The target is a winged helix-turn-helix transcriptional regulator from Peribacillus faecalis: MKDKDFADAASLFKALSDPTRVKIAYLLTIKEQCVCDVAEVAEVSTATASHHLRLLRDIGIASYRKRGKQAFYCIMDETIKQLLNLTIEEKVGEQR

The starting design is an 89-residue helical minibinder: HRRRLSRKERIIRIGGPLLEKYFGGMPELFRRMYRRLKEVAPTTPAEELVTTMFSLFDETFDEFAEENFADNDEGAEFYRRYRRARRLQ

The two are predicted to dock like this:
């Protein structure tokens, strides 16, 4: 493992230790989101949402796509998706 | 007797491979992080465990780096990059 990858991994773990950022990351597992929608749902400024989203992209867990003037983010990593979905897992007939 | 994993147990099972993927080359760090995760999980609500897990990883990494990376040029650079990433939160 290269030191660059190792530093990015540490950034990942630090990034997901923040409850607000975990909430934002969870939103990205549901569907592709633009910055404005993330800001509204997470109840933060657009600048703050943009900061969190760029950080998630830079550490490699969020994918980024520009469509015209809008930036869209989503999370595709299956391991990260599974982990985030377990934090707020909804019951699906398996109530225990 | 146990037939399936609780939500917490599933979270812990994902945590191990994640730690091994990123810190498997540093077995002591991996063992510290995973041990602490398992110690905290019983008293942490399931909905908070993912956030707590990553906080533990960050905290444990800080402690490990202070002990080990200060004496190693590559480690010192990696720790500096890690600290910079923490500030970008």

The site spans two main stretches of the target. Near the N-terminus, a helix presents F6, A9, A10, L12, F13 and L16, with polar K14 and S17 alongside. Toward the C-terminus, D77 leads into a helix carrying T79, I80, Q82, L83, L86 and T87, followed by the acidic E89 and E90.

Every structure and outcome here is a model's prediction, untested in the lab. Each design adds mutations to the best binder so far, called the incumbent.

The first design is L19I+F78Y. Binder L19, in helix 1, only grazes target F13, while binder F78, in helix 4, rests on target F6. For this pair, predicted association is disfavored relative to the starting design, which stays the incumbent. No reliable bound arrangement emerges. Either the branching of isoleucine or the added hydroxyl could be responsible.

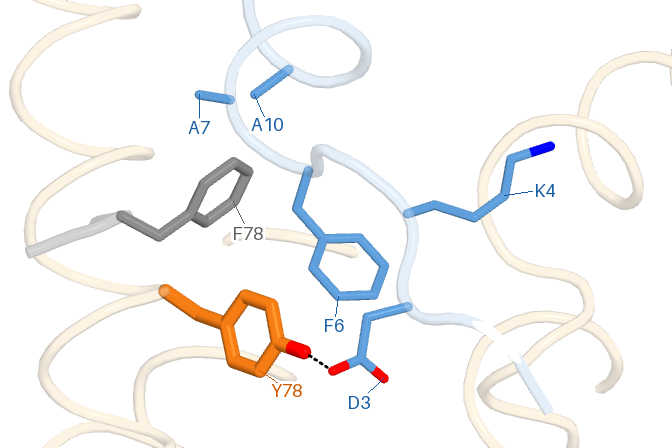
F78Y, with the old side chain in gray, the new one in orange, and target residues including D3, F6 and A10 in blue. In every panel, a dashed line is a polar contact in that particular model; some don't hold up in repeat predictions, and the text doesn't count them.

Y22Q replaces a helix 1 tyrosine that lies against target A9 and L12. Computed against the incumbent, the change is strongly negative for binding. The binder can no longer be placed with confidence, suggesting that, at least in this sequence background, it depends on the ring covering that nonpolar patch.

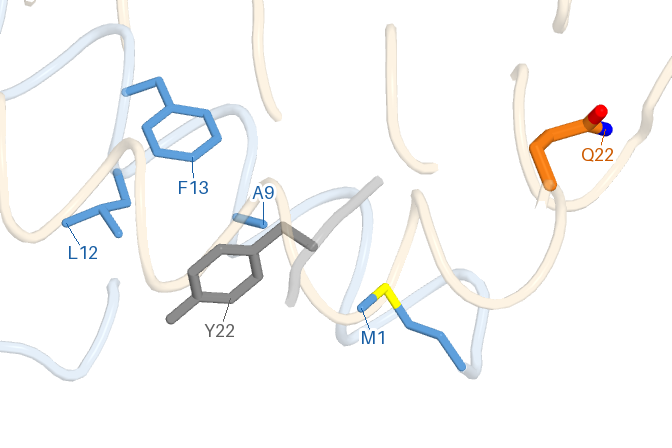
Y22Q laid onto the earlier design's pose, near target A9, L12 and F13.

P17R+A85V changes a helix 1 proline with no lasting target contact and a helix 4 alanine that brushes target S11. After these mutations, the binder is predicted to bind much tighter, and it becomes the incumbent. R17 hydrogen-bonds to target Q82, while V85 has no regular partner. Binder L18 also reaches target L12, and binder F69 reaches target M1. Removing a proline may steady the helix, though neither mutation is tested alone.

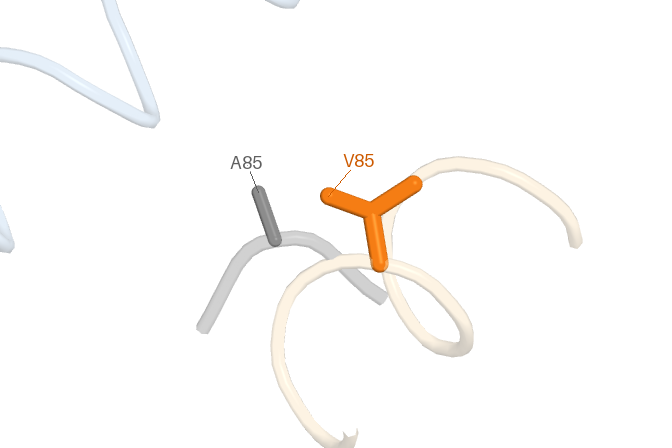
A85V, with the old binder laid onto the new pose and no target residue close enough to draw.

Next comes R7V+E47S. Binder R7 leans on target L86 and hydrogen-bonds to its backbone, while binder E47 skims target T87. Modelled association is disfavored relative to the incumbent. V7 touches target L86 and E90, and S47 hydrogen-bonds to target E94. These gains may not repay the loss of arginine's hydrogen bond, which a valine side chain cannot make.

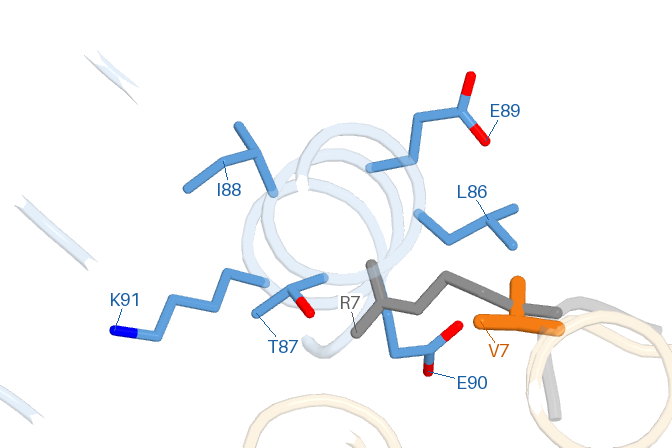
R7V beside target L86, T87, E89 and E90.

F54L shrinks a helix 3 residue nestled among target L12, F13, L16, S17 and L83. The computed effect is negative for binding. Leucine makes only glancing contact with target F13, L16 and L83. It keeps the hydrophobic character, but probably lacks the reach and broad face that let phenylalanine bridge both stretches of the site.

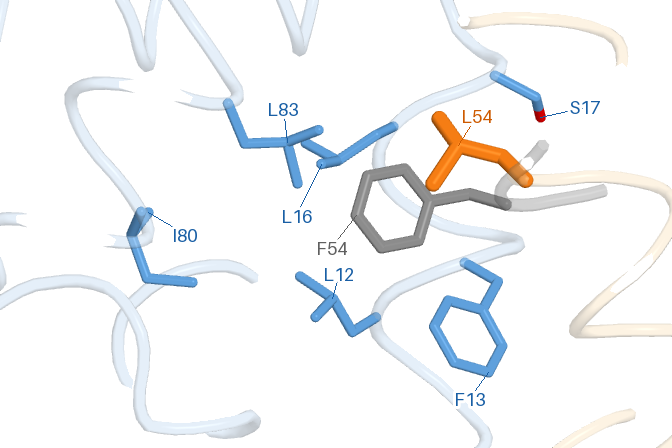
F54L among target L12, F13, L16, S17 and L83.

V50W+S55Y enlarges two helix 3 residues: V50 sits on target L83, and S55 lightly meets target S17. The binder is now expected to bind far more loosely. It has no dependable pose, so the cause is uncertain, but two large rings may overcrowd a face that fits closely against the target.

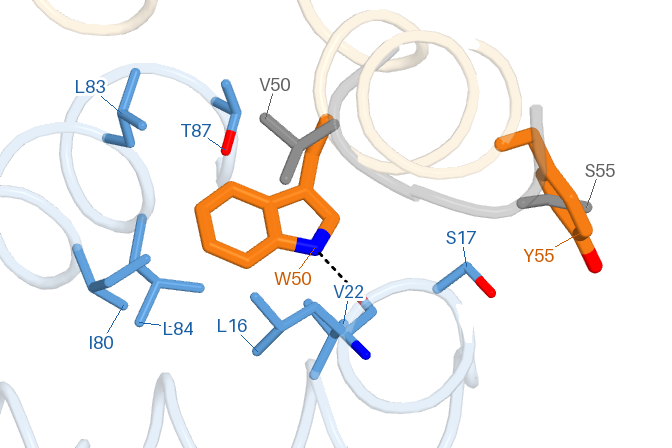
V50W+S55Y with target residues including L16, S17, L83 and T87.

E47L+F57L puts leucines where binder E47 grazes target T87 and binder F57 presses on target F13. Predicted association is heavily disfavored relative to the incumbent. Both leucines keep those partners, but binder V50 loses target L83 and binder F69 loses target M1. Giving up ring-to-ring packing might shift the fit, although the contacts do not explain so large a drop.

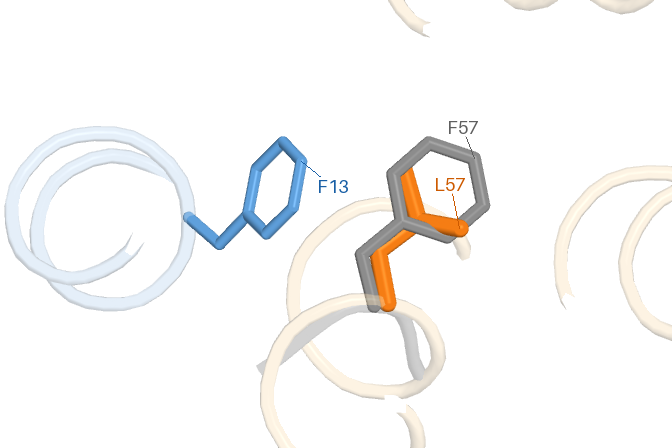
F57L next to target F13.

K21R swaps one positive side chain for another in helix 1, where the lysine only just reaches target D77. The computed result is positive for binding, and R21 is carried forward. Arginine forms a salt bridge with target D77 and a hydrogen bond to target T79. Its longer reach and broad guanidinium group probably let it engage both at once.

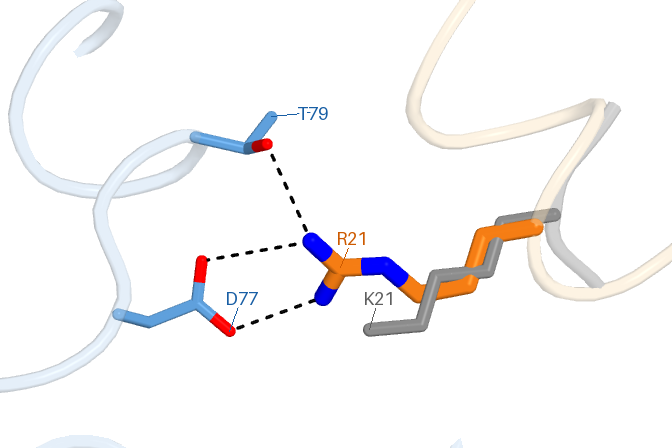
K21R beside target D77 and T79.

F54H+R86V alters the binder ring lying among target L12, F13, L16, S17 and L83, plus a helix 4 arginine that touches target A10 and S11 and hydrogen-bonds to the A10 backbone. After both mutations, predicted binding is much looser. No convincing complex is found. A polar histidine plausibly suits this greasy patch poorly, but losing the arginine may also matter.

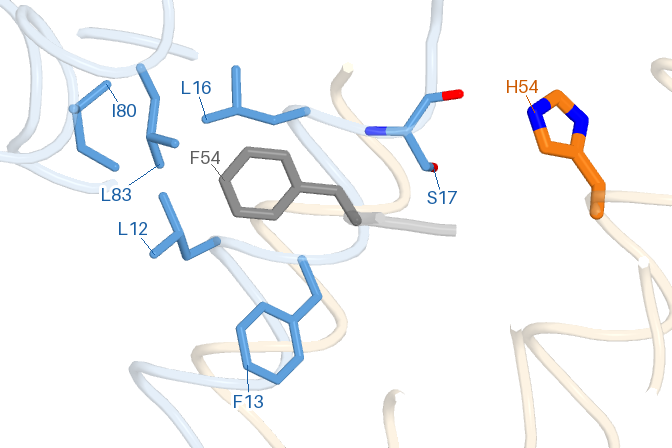
F54H laid onto the earlier design's pose, among target F13, L16, S17 and L83.

F54L+F61W pairs a leucine at that same patch with a larger ring at binder position 61, where phenylalanine contacts target F6 and A10. Modelled association is strongly disfavored relative to the incumbent. L54 retains only target F13 and L16, and W61 only target A10. The setback exceeds that of F54L in an earlier background, hinting that tryptophan adds its own cost.

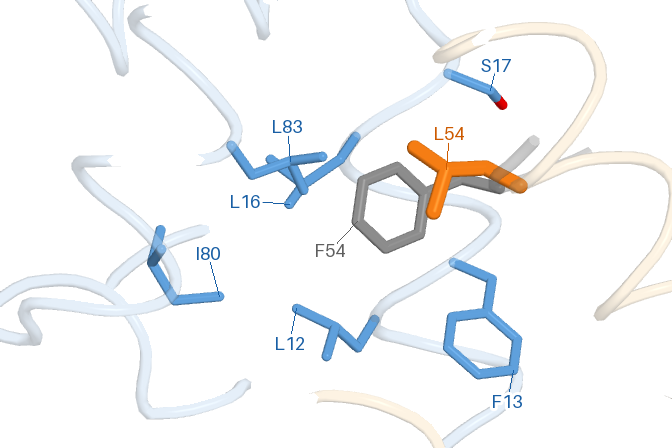
F54L with target L12, F13, L16, I80 and L83.

F61L+E74R trims the helix 3 ring that meets target F6 and A10, and reverses a helix 4 charge that has no steady target partner. Computed against the incumbent, the pair is positive for binding, and both mutations are kept. L61 touches target F6, A9, A10 and F13, while R74 stays unengaged. Binder F64 and A65 also settle onto target F6. The smaller side chain may let helix 3 seat more snugly, though a charge effect cannot be excluded.

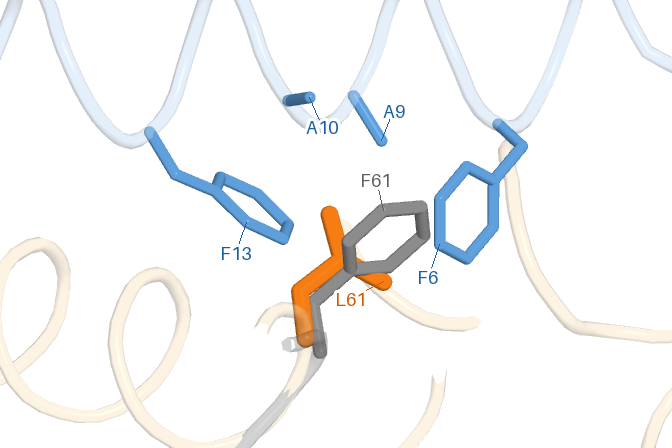
F61L facing target F6, A9, A10 and F13.

I11N puts an amide in helix 1 where isoleucine rests against target L86. With this mutation, the binder is expected to bind much more loosely. Its position on the target becomes uncertain. Asparagine is similar in size, so the likely problem is polarity: a leucine side chain offers it no hydrogen-bond partner.

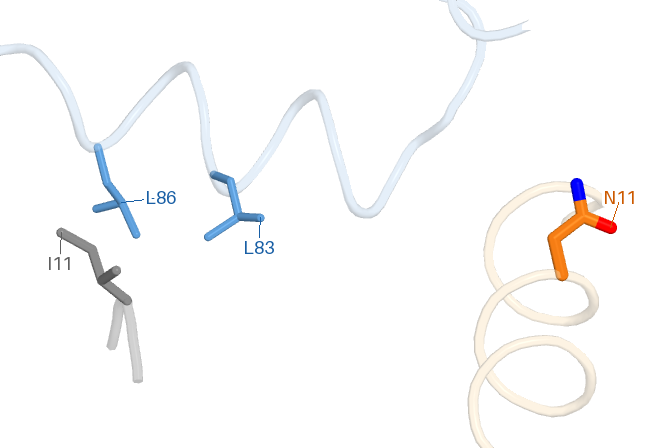
I11N laid onto the earlier design's pose, near target L83 and L86.

F54Y+F69Y adds a hydroxyl to two helix 3 rings. F54 contacts target L12, F13, L16, S17 and L83, and F69 contacts target M1 and F6. Predicted association is sharply disfavored relative to the incumbent. Y54 loses target L12 and L83, and Y69 has no sustained contact. The space around binder position 54 may not accept a polar tip, but the two effects are not separated.

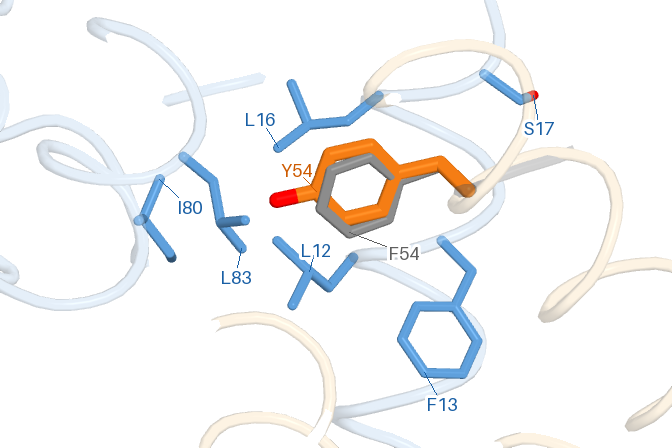
F54Y among target L12, F13, L16, S17 and L83.

I14L+Y22Q changes helix 1, where I14 touches target Q82 and L83, and Y22 now covers target D5, D8, A9 and L12. The computed outcome is about flat for binding, so the incumbent stays. L14 keeps the same partners, while Q22 merely brushes target D5 and A9. Y22Q was very costly in the starting design; perhaps the contacts gained since then make the ring dispensable, or L14 compensates.

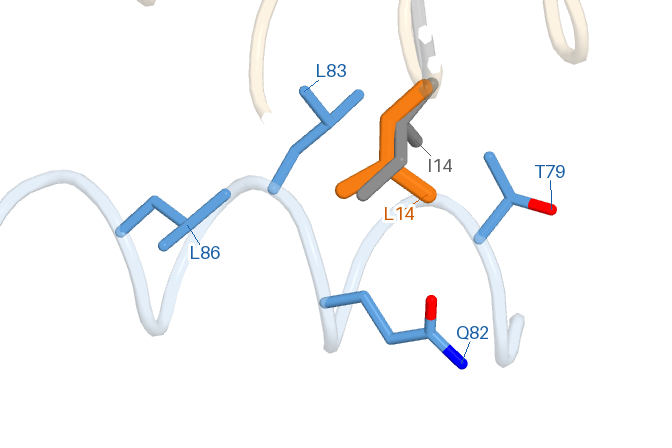
I14L near target T79, Q82, L83 and L86.

Y22Q+F78L replaces that same tyrosine along with the helix 4 ring lying on target D3 and F6. Afterward, the binder is predicted to bind much as before, and neither mutation is kept. Q22 skims target M1, D5 and A9, and L78 holds only target D3. Tolerance of Y22Q with a different companion supports the idea that the interface now relies less on that tyrosine.

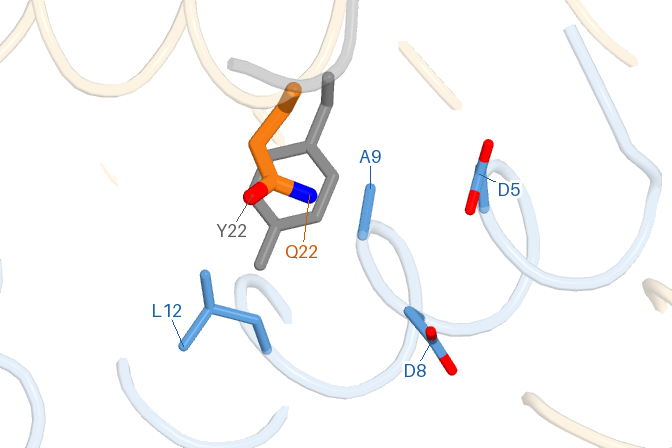
Y22Q beside target D5, D8, A9 and L12.

L61W+F69L redistributes bulk along helix 3, where L61 meets target F6, A9, A10 and F13, and F69 meets target M1 and F6. Modelled association is disfavored relative to the incumbent. W61 touches only target F6, L69 disengages, and binder F64 loses target F6. Both designs containing W61 fare worse, consistent with a ring too large for this spot, though each carries another mutation.

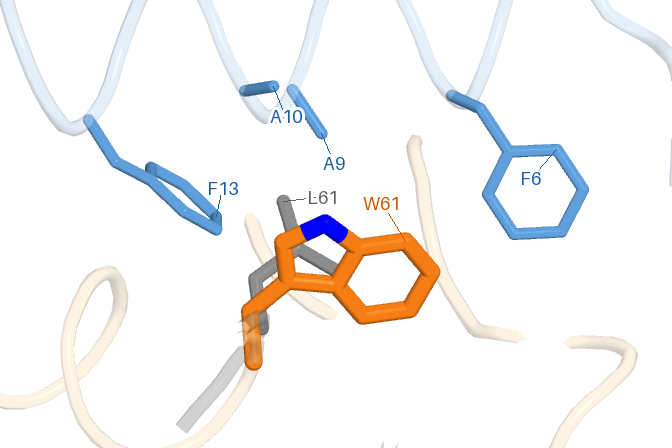
L61W facing target F6, A9, A10 and F13.

L18N+Y22I changes neighboring turns of helix 1. L18 lies against target L12, T79 and I80, and Y22 against target D5, D8, A9 and L12. The computed effect is strongly negative for binding, and no trustworthy pose remains. Since this incumbent can do without the tyrosine, suspicion falls on the polar N18 in a largely hydrophobic setting, but I22 may contribute.

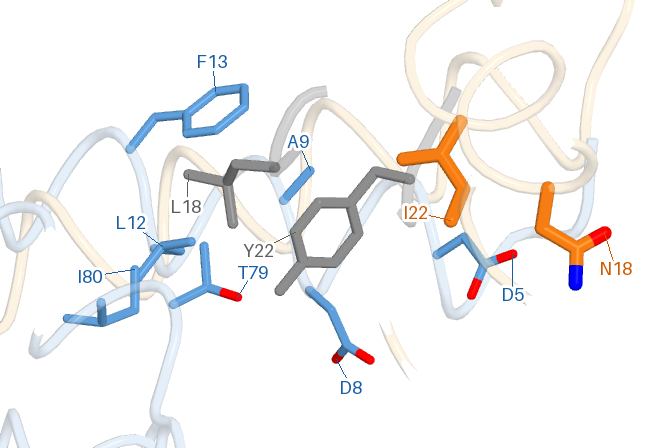
L18N+Y22I laid onto the earlier design's pose, near target A9, L12, T79 and I80.

D58S removes a helix 3 charge that sits against target F13 and K14. After this mutation, the binder is expected to bind about as before, and the incumbent is unchanged. Serine keeps target F13 but loses K14. Despite the opposite charges, the contact between aspartate and lysine apparently contributes little.

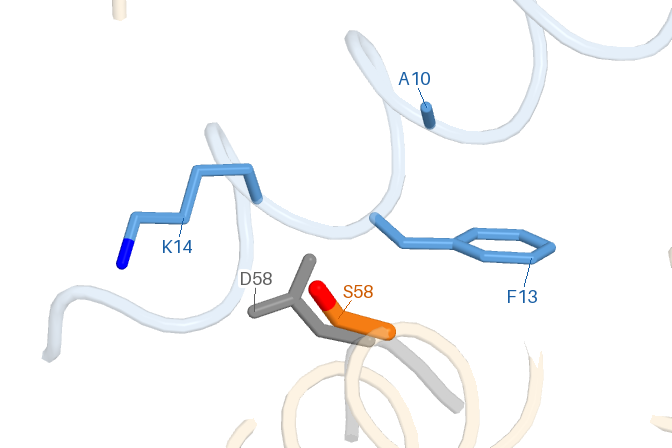
D58S near target A10, F13 and K14.

E47A+F69L shortens binder E47, which grazes target T87, and binder F69, which rests on target M1 and F6. Predicted association is on par with the incumbent, which is retained. A47 still grazes target T87, while L69 makes no regular contact. Both positions seem peripheral, which also points toward W61 as the cost in L61W+F69L.

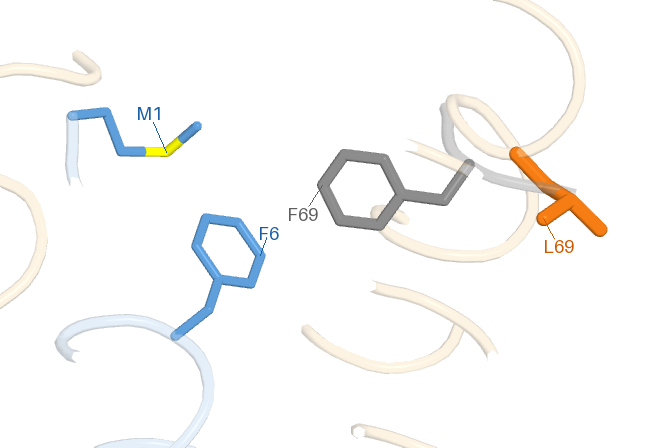
F69L beside target M1 and F6.

The best design overall carries P17R+K21R+F61L+E74R+A85V, has a confidently modelled interface, and is predicted to bind far better than the start: HRRRLSRKERIIRIGGRLLERYFGGMPELFRRMYRRLKEVAPTTPAEELVTTMFSLFDETLDEFAEENFADNDRGAEFYRRYRRVRRLQ

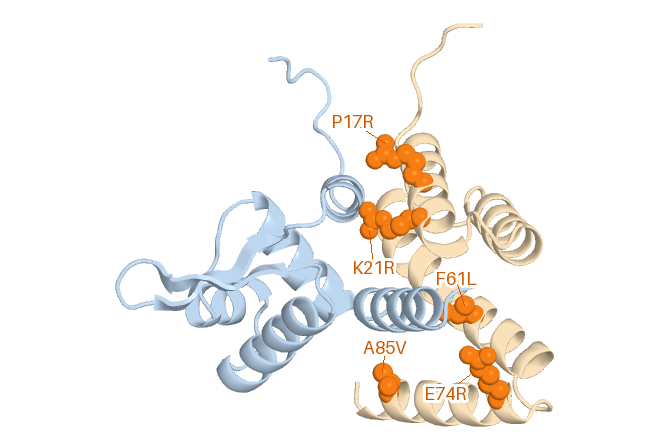
The whole final complex, with the target in pale blue, the binder in pale orange, and side chains that differ from the start as orange spheres.

The predictions favor a closely fitted hydrophobic core supplied by binder helices 1 and 3. Binder position 54 is best served by phenylalanine, bridging target F13 and L83: leucine falls short, and designs with histidine or tyrosine there do much worse, albeit alongside other mutations. Position 11 favors a nonpolar side chain such as isoleucine against target L86. Paired mutations suggest, less firmly, keeping leucine at binder position 18, a compact valine at 50 and phenylalanine at 57, and using leucine at 61 against target F6, A9, A10 and F13.

Around that core, the predictions favor arginines that reach polar partners. The clearest is binder R21 with target D77 and T79, with more tentative support for R17 at target Q82 and R7 at the backbone of target L86. Binder positions 22, 58, 69 and 78 allow some substitution in the improved background, and position 14 accepts leucine. The changes to avoid are polar groups in the hydrophobic core and, probably, oversized rings at binder positions 50, 55 and 61.